# Redesigning a minibinder for an osmotin thaumatin-like protein

The target is an osmotin thaumatin-like protein from Basidiomycota.

Target sequence: MSSALSVAMGYTLHFKNNCPFTVWPAVGKAPNGQPDPSVAYGTTLGSGQESWFNVDDGQIGIRSWGRTGCDGNGANCATGACNGGLVCNDGGITSGVLLGEYGYQSYGNVISWDLSRVDASINIDTSINNGGNVKTCRQSNCPSDQAFDQPNDYQAITTSPVGSTFDITFCP

Starting binder: DLKKLLEDILETFEKLVDSGSAKFPPKAQKRFKKLMKEAIKYAEEGKDKEAEKLLIQAEHHLTMDDGFDEKSAKEIFKAYKKQ

Here is the predicted structure of the unmutated complex.
């Protein structure tokens, strides 16, 4: 028997860089006037590397994305740059990129999520997989049921259980 | 009871917007109202799964725009937890 029971609420973002180039994953909250450092995350992933970030219970408006062409401090990226350098401090993006978007839904106690490229380019082919529930958006093929292209592409939204893991693969 | 929940959420949204307590872009307001009214219609028809899908879409989309009002979004959905 386990010596302790831990109820992990929220969800985990698991980043895997399957590209032949370095990616700088980032996590932040959609801009809402003030930075939220409690959800700020960024790291450097060389080809084949992985990282994990836990999102606390009840968080809404969460974005994940990949950055390319950043300098040694994680700043001045060619795509996906944000304020704060390596760790994005307000979720702001200086250029439009493909986003994962996540939010806790108290009805049903689930995490709603999508990929989105509204007013953006697909800077890195990306998939998000949670327990076999998969969305994939590639520069070569990204239909509106896989990622928002327009604000009303509601078929791009899906759900996954709280406490689960989102496997975010760059170059899937 | 799903219909009542949906009606309570929409009523709360409209009260917060009308009072100026909630600050959502006009297009986001229109989108939210449309999705919620459609969800209520499905709930009236006994199509609870379709109504639930629309509720999830409405709530999710409300929080994904730049400049979303996080406090208001949390308040709109807080009331039905009082069960």
């Amino acid at each position: 028997m386990s010596s302790a029971l831990s109820v992990a609420m929220g969800y985990t973002l698991h980043f895997k860089n399957n590209c032949p180039f370095t990616v700088w994953p980032a996590v932040g909250k959609a801009p809402n006037g003030q930075p939220d450092p409690s959800v700020a995350y960024g790291t450097t992933l060389g080809s084949g590397q992985e990282s994990w970030f836990n999102v606390d219970d009840g968080q809404i408006g969460i974005r994940s994305w990949g950055r390319t062409g950043c300098d040694g401090n994680g700043a001045n990226c060619a795509t996906g740059a944000c304020n704060g350098g390596l760790v994005c401090n307000d979720g702001g993006i200086t250029s439009g990129v493909l986003l994962g978007e996540y939010g806790y839904q108290s009805y049903g106690n689930v995490i709603s999520w999508d990929l989105s490229r509204v007013d953006a380019s697909i800077n890195i082919d990306t998939s998000i997989n949670n327990g076999g529930n998969v969305k994939t958006c590639r520069q070569s093929n990204c239909p509106s049921d896989q990622a928002f292209d327009q604000p009303n592409d509601y078929q791009a939204i899906t759900t996954s259980p709280v406490g689960s893991t989102f496997d975010i693969t760059f170059c899937p | 009871d799903l219909k009542k929940l949906l009606e309570d959420i929409l009523e709360t949204f409209e009260k917060l917007v009308d009072s100026g307590s909630a600050k959502f872009p006009p297009k986001a307001q229109k989108r939210f109202k449309k999705l919620m009214k459609e969800a209520i219609k499905y709930a009236e028809e006994g199509k609870d799964k379709e109504a639930e899908k629309l509720l999830i879409q409405a709530e999710h989309h409300l929080t994904m725009d730049d400049g979303f009002d996080e406090k208001s979004a949390k308040e709109i959905f807080k009331a039905y937890k009082k069960q």

Every structure and binding effect described here is computed rather than measured.

## The third helix and the loop beyond it

Q: Trial 1 gives the binder methionine in place of Glu52, leucine in place of Glu59, arginine in place of His61 and alanine in place of Thr63. On the target, Glu52 hydrogen-bonds to Tyr107, Glu59 touches Gln105, His61 meets Phe148, Pro151 and Tyr154, and Thr63 touches Ile60. What happens?

A: The set is predicted to be beneficial and becomes the parent sequence, the basis for further changes. Arg61 lies against target Phe148, Pro151 and Tyr154, Met52 touches Tyr107 without the hydrogen bond, and Leu59 and Ala63 make little contact. Arginine's long, flat-tipped side chain may suit those rings, though no change is isolated.

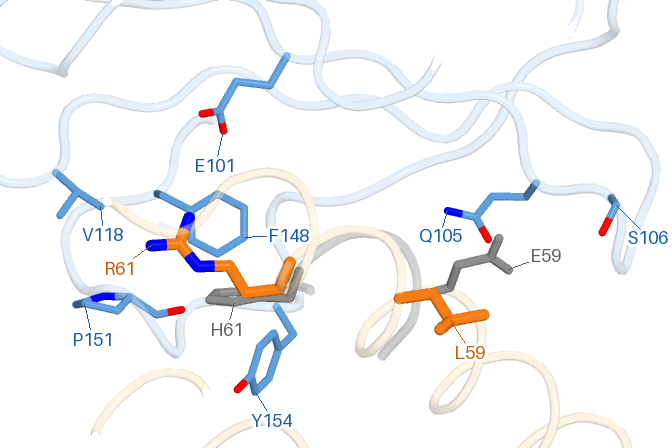
Arginine in place of His61 and leucine in place of Glu59, with old side chains gray, new ones orange and target residues, including Gln105 and Tyr154, blue. Each close-up shows one of several predicted models, with close polar atoms joined by dashes; the discussion ignores those that don't recur across predictions.

Q: Trial 2 puts tyrosine in place of both Phe68, which touches target Ala30 and Ile60, and Phe77, which also touches Ile60. Do two hydroxyls matter?

A: They are computed to be strongly unfavorable, so the parent sequence stays. Tyr77 still meets Ile60, but Tyr68 only grazes the target, suggesting that a polar tip fits poorly there.

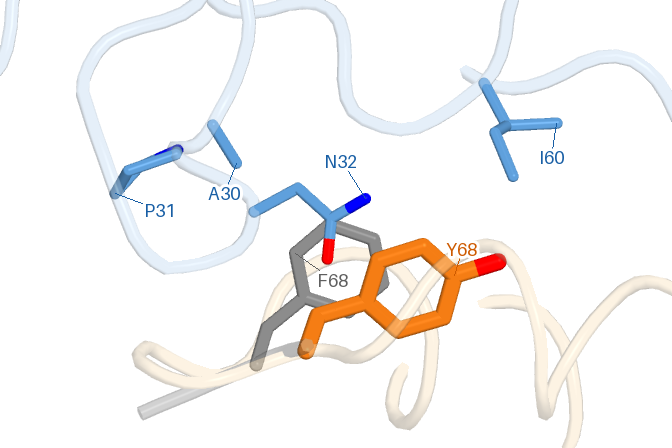
Tyrosine in place of Phe68, near target Ala30 and Ile60.

Q: Binder Met64 rests on target Gly61, Glu101 and Tyr102 and hydrogen-bonds through its backbone to Arg63, which binder Asp66 just brushes. How does trial 3 fare, with isoleucine in place of Met64 and histidine in place of Asp66?

A: It is expected to be a much weaker binder and is dropped. The binder shifts, Ile64 loses target Gly61, and His66 meets Ala30. Isoleucine's branch near the backbone may fit badly, or the lost negative charge may matter.

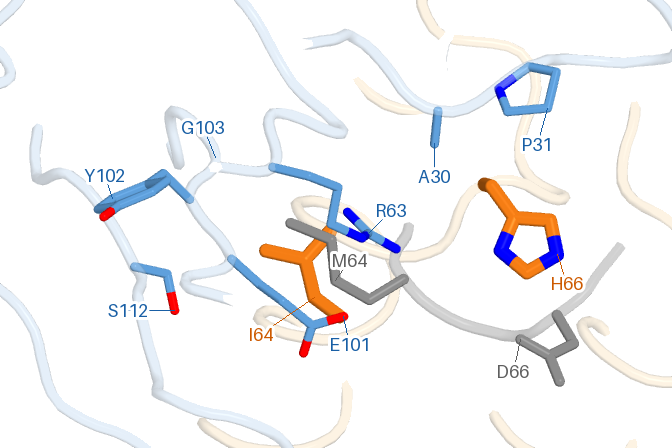
Isoleucine in place of Met64 and histidine in place of Asp66, near target Ala30, Arg63 and Glu101.

Q: Trial 4 has lysine in place of Arg31, which touches target Pro151, and glutamate in place of Gln57, which contacts target Ile157 and hydrogen-bonds to Tyr154's backbone. Are such similar side chains interchangeable?

A: By the model, this variant is far less likely to bind, and it is discarded. No reliable arrangement of the complex emerges. One possible cause is that glutamate cannot donate glutamine's hydrogen bond.

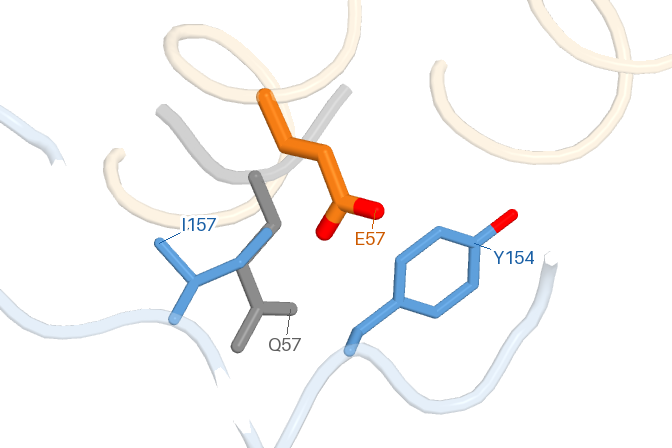
Glutamate in place of Gln57, overlaid on the parent's pose beside target Tyr154 and Ile157.

## The edges of the interface

Q: Binder Glu70 forms a salt bridge with target Lys29, touches Ile60 and lies near the like-charged Asp36, while binder Lys74 skims Ile60. What comes of trial 5, with arginine in place of Glu70 and phenylalanine in place of Lys74?

A: The pair is predicted to be neutral and is not adopted. Arg70 only brushes target Asn32, and Phe74 finds no lasting partner. Relief from repulsion by Asp36 might offset the lost salt bridge.

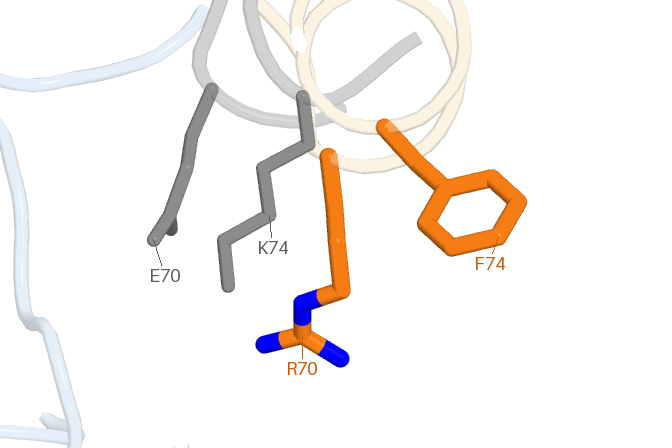
Arginine in place of Glu70 and phenylalanine in place of Lys74, with the old binder overlaid on the new pose and no target residue close enough to draw.

Q: Trial 6 restores glutamate in place of Met52, which touches target Tyr107, and histidine in place of Arg61, which covers target Phe148, Pro151 and Tyr154. What does this partial reversal do?

A: It is predicted to destabilize the complex greatly, and the parent sequence stands. The binder moves, leaving Glu52 and His61 in faint contact with target Tyr107 and Tyr154, respectively. Losing arginine's reach is a plausible cause, but this trial cannot separate the two changes.

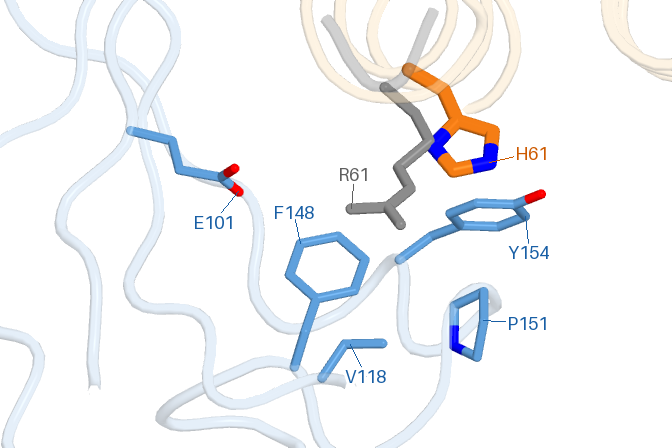
Histidine in place of Arg61, near target Phe148, Pro151 and Tyr154.

## The target's central strands

Q: Trial 7 puts phenylalanine in place of both Leu2 and Met52, lysine in place of Met64 and threonine in place of Glu70. Leu2 has no steady contact, while the others meet target Tyr107, the Glu101 patch and Lys29, respectively. What is the effect?

A: The changes are predicted to be severely deleterious and are left behind. The model cannot place the binder with confidence, so no contacts are available to explain the result.

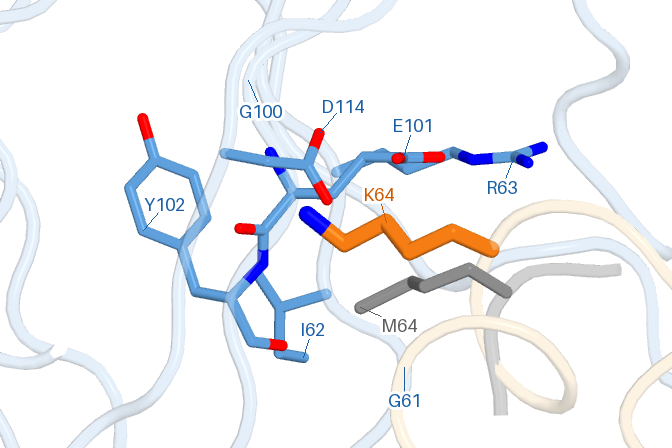
Lysine in place of Met64, overlaid on the parent's pose near target Arg63 and Glu101.

Q: Trial 8 uses lysine in place of Arg31, isoleucine in place of Leu59, leucine in place of Met64 and glutamine in place of Gly67. On the target, Arg31 touches Pro151 and Met64 the Glu101 patch, while Leu59 grazes Gln105 and Gly67 grazes Pro31. Better or worse?

A: A far weaker binder is expected, and nothing is kept. Again the placement is uncertain. The loop may need glycine's flexibility, but any of the four changes could be responsible.

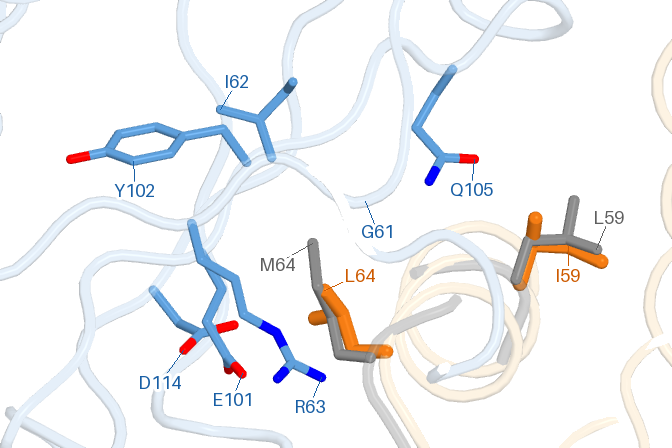
Leucine in place of Met64 and isoleucine in place of Leu59, near target Glu101 and Gln105.

Q: What about trial 9, with phenylalanine in place of Arg31, beside target Pro151, and asparagine in place of Met64, on target Gly61, Glu101 and Tyr102?

A: This pair is computed to be highly unfavorable and is set aside. Phe31 touches target Asn152. Asn64 keeps Glu101 and the backbone bond to Arg63 but loses Gly61 and Tyr102, so it may be too short and polar to cover this target patch.

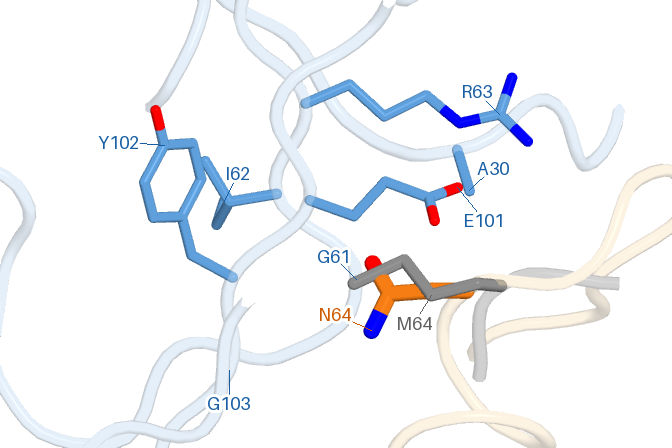
Asparagine in place of Met64, near target Gly61, Glu101 and Tyr102.

## The target's Ser106 loop and neighboring strands

Q: Binder Met52 and Tyr80 both lean on target Tyr107. How does trial 10 turn out, with glutamate in place of Met52 and threonine in place of Tyr80?

A: It is predicted to stabilize the complex and becomes the parent sequence. Glu52 hydrogen-bonds to target Tyr107 and Thr80 to Ser106, so polar partners seem to suit this hydroxyl-bearing loop. The result also points to His61 as the likelier problem in trial 6.

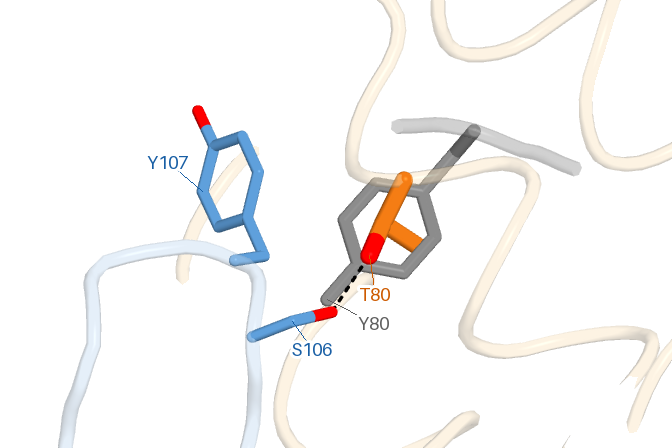
Threonine in place of Tyr80, near target Ser106 and Tyr107, with the old binder overlaid on the new pose.

Q: Trial 11 brings leucine in place of Met64, still on the Glu101 patch, and glutamine in place of Phe77, which touches target Ile60 and bonds through its backbone to Ser106. What follows?

A: The design is expected to be a stronger binder, and both changes enter the parent sequence. Leu64 keeps target Arg63 and Glu101, trading Gly61 and Tyr102 for Phe148. Gln77 hydrogen-bonds to target Gln105, Ser106 and the backbone of Tyr104. An amide both donates and accepts such bonds, which may explain the gain, though leucine could share the credit.

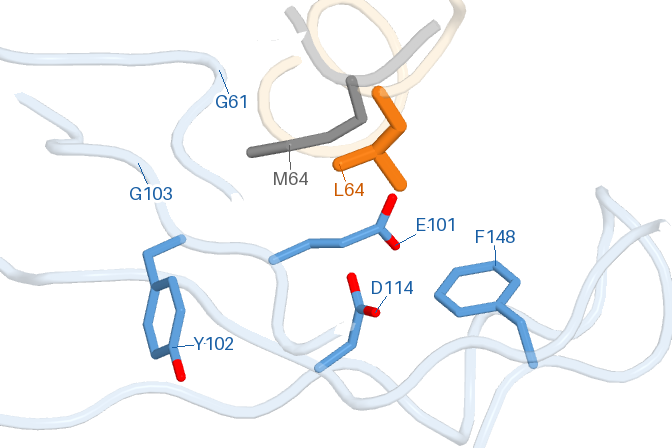
Leucine in place of Met64, near target Glu101 and Phe148.

Q: Trial 12 has phenylalanine in place of His60, which hydrogen-bonds to target Ser112 and Asp114, and arginine in place of Glu70, now paired with target Lys29 and Asn32. How does the complex respond?

A: The changes are predicted to destabilize it sharply and are rejected. Phe60 touches more of the target but cannot make histidine's hydrogen bonds, Arg70 sits near the positive Lys29, and binder Asp66 loses a salt bridge to target Arg63. Since Arg70 appears in the neutral trial 5, suspicion falls mainly on Phe60.

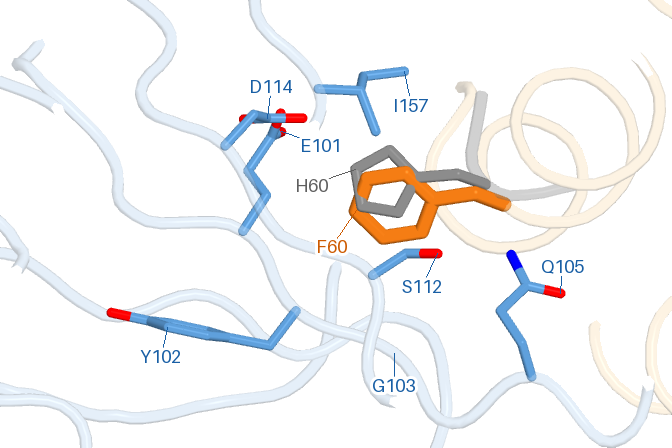
Phenylalanine in place of His60, near target Ser112 and Asp114.

## The target's Pro31 and Pro151 loops

Q: Trial 13 puts glutamate in place of both Lys15 and Lys78, histidine in place of Arg61 and glycine in place of Asp66. The lysines lack steady contacts. Arg61 covers target Phe148 and Tyr154 and bonds to Pro151's backbone, while Asp66 meets target Pro31 and Arg63. What results?

A: The variant is much less likely to bind, by the model, and the parent sequence remains. His61 loses target Pro151, Gly66 has no salt bridge, and binder Gly67 loses its backbone bond to Pro31. The glutamates find no partners, so the lost contacts probably matter most.

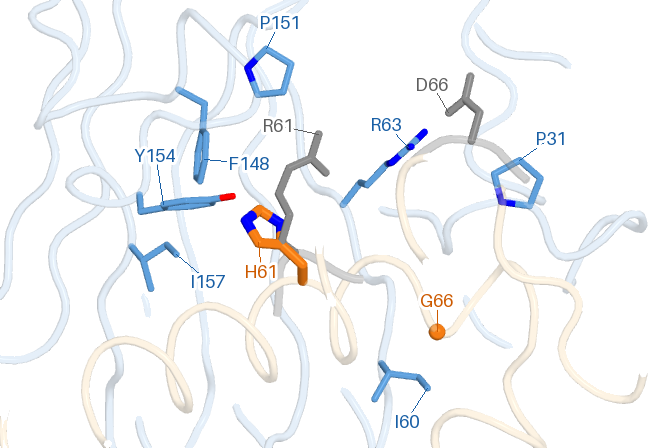
Histidine in place of Arg61 and glycine in place of Asp66, near target Pro31, Arg63 and Pro151.

Q: Trial 14 combines lysine in place of both Gln57 and Glu70, histidine in place of Arg61 and methionine in place of Leu64. Their target partners include Tyr154, Lys29, Pro151 and Glu101, respectively. How does it compare?

A: The combination is computed to be very unfavorable and is not retained. Lys57 loses the bond to target Tyr154, His61 touches only that tyrosine, and Met64 returns to Gly61 and Tyr102 without bonding to Arg63. Lys70 swaps the salt bridge for a bond to target Ala30's backbone. Several losses probably add up.

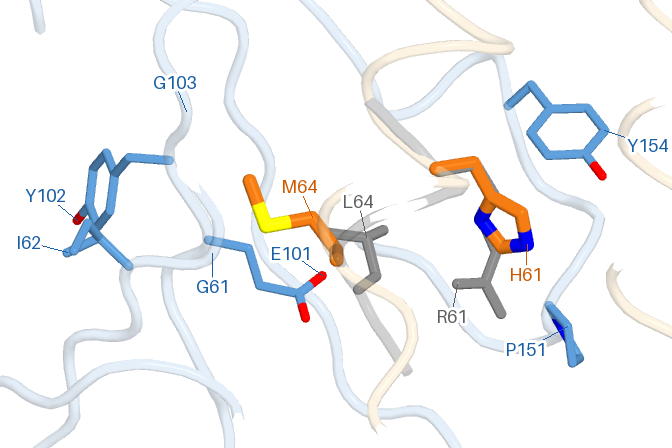
Methionine in place of Leu64 and histidine in place of Arg61, near target Glu101 and Tyr154.

Q: Binder Leu5 touches target Tyr107, and Glu70 engages target Lys29, Asn32 and Ile60. What does trial 15 yield, with valine in place of Leu5 and tryptophan in place of Glu70?

A: It is predicted to be deleterious, leaving the parent sequence unchanged. The shorter Val5 hardly reaches Tyr107. Trp70 rests on Lys29 and Ile60, but the salt bridges from binder positions 66 and 70 disappear, and bulk apparently does not compensate.

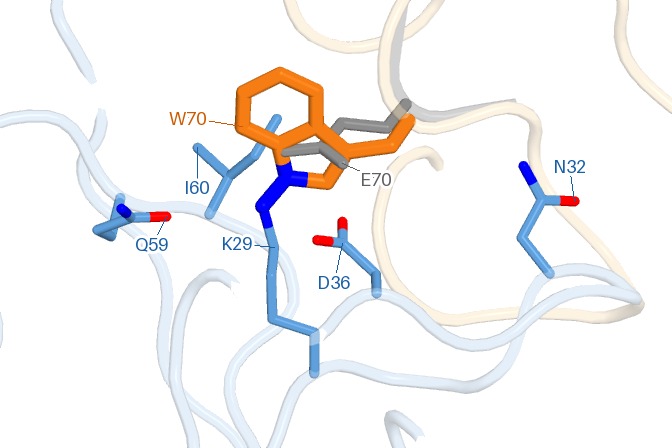
Tryptophan in place of Glu70, near target Lys29, Asn32 and Ile60.

Q: Trial 16 has tryptophan in place of both Asp66 and Gln77, isoleucine in place of Gly67 and serine in place of Phe68. Binder residues 66 to 68 contact target Arg63, Ile60 and the Pro31 loop, while Gln77 bonds to target Tyr104 through Ser106. What is the outcome?

A: A weaker binder is expected, and the changes are dropped. Trp66 and Ser68 only skim target Asn32, to which Ile67's backbone now bonds. Trp77 touches target Ile60 and Gln105 but keeps only the Tyr104 hydrogen bond. The loop's lost salt bridge and aromatic packing may both contribute.

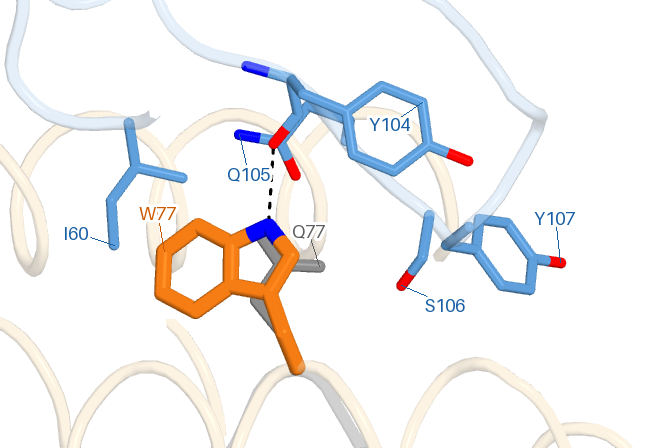
Tryptophan in place of Gln77, near target Ile60, Tyr104 and Gln105.

## The whole interface

The best design comes from trial 11 and is expected to be a far stronger binder than the starting one, with a confidently modelled interface. It carries Leu59, Arg61, Ala63, Leu64, Gln77 and Thr80, with Glu52 restored.

Final binder: DLKKLLEDILETFEKLVDSGSAKFPPKAQKRFKKLMKEAIKYAEEGKDKEAEKLLIQALHRLALDDGFDEKSAKEIQKATKKQ

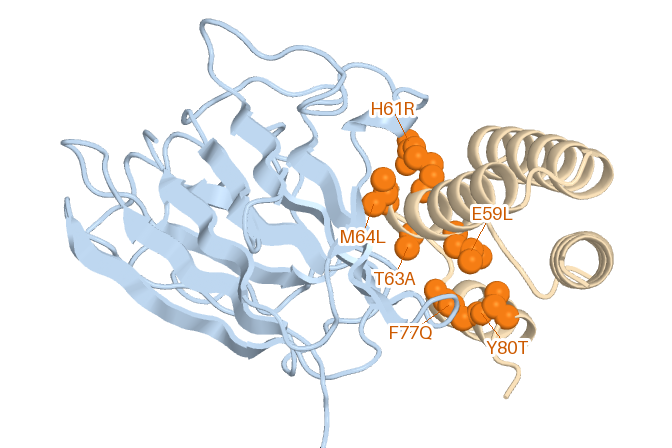
The final complex, with the target pale blue, the binder pale orange and side chains that differ from the start as orange spheres.

Every trial combines changes, so preferences at single positions are inferences. On the binder's third helix, the predictions favor His60 hydrogen-bonding to target Ser112 and Asp114, Gln57 bonding to target Tyr154's backbone, and Arg61 spanning target Phe148, Pro151 and Tyr154. Position 64 suits nonpolar leucine or methionine.

In the binder's loop, they favor acidic Asp66 opposite target Arg63, Gly67 against Pro31, and Phe68 on Ala30 and Ile60. The target's Ser106 loop suits polar partners, namely binder Glu52, Gln77 and Thr80, with Leu5 against Tyr107. Binder Glu70 complements target Lys29, although one variant replaces it at no net predicted cost.

The predictions argue against histidine at 61, a charge at 57, tyrosine at 68, and isoleucine, lysine or asparagine at 64. They also discourage trading hydrogen bonds or salt bridges for aromatic bulk, even when the larger side chain touches more of the target.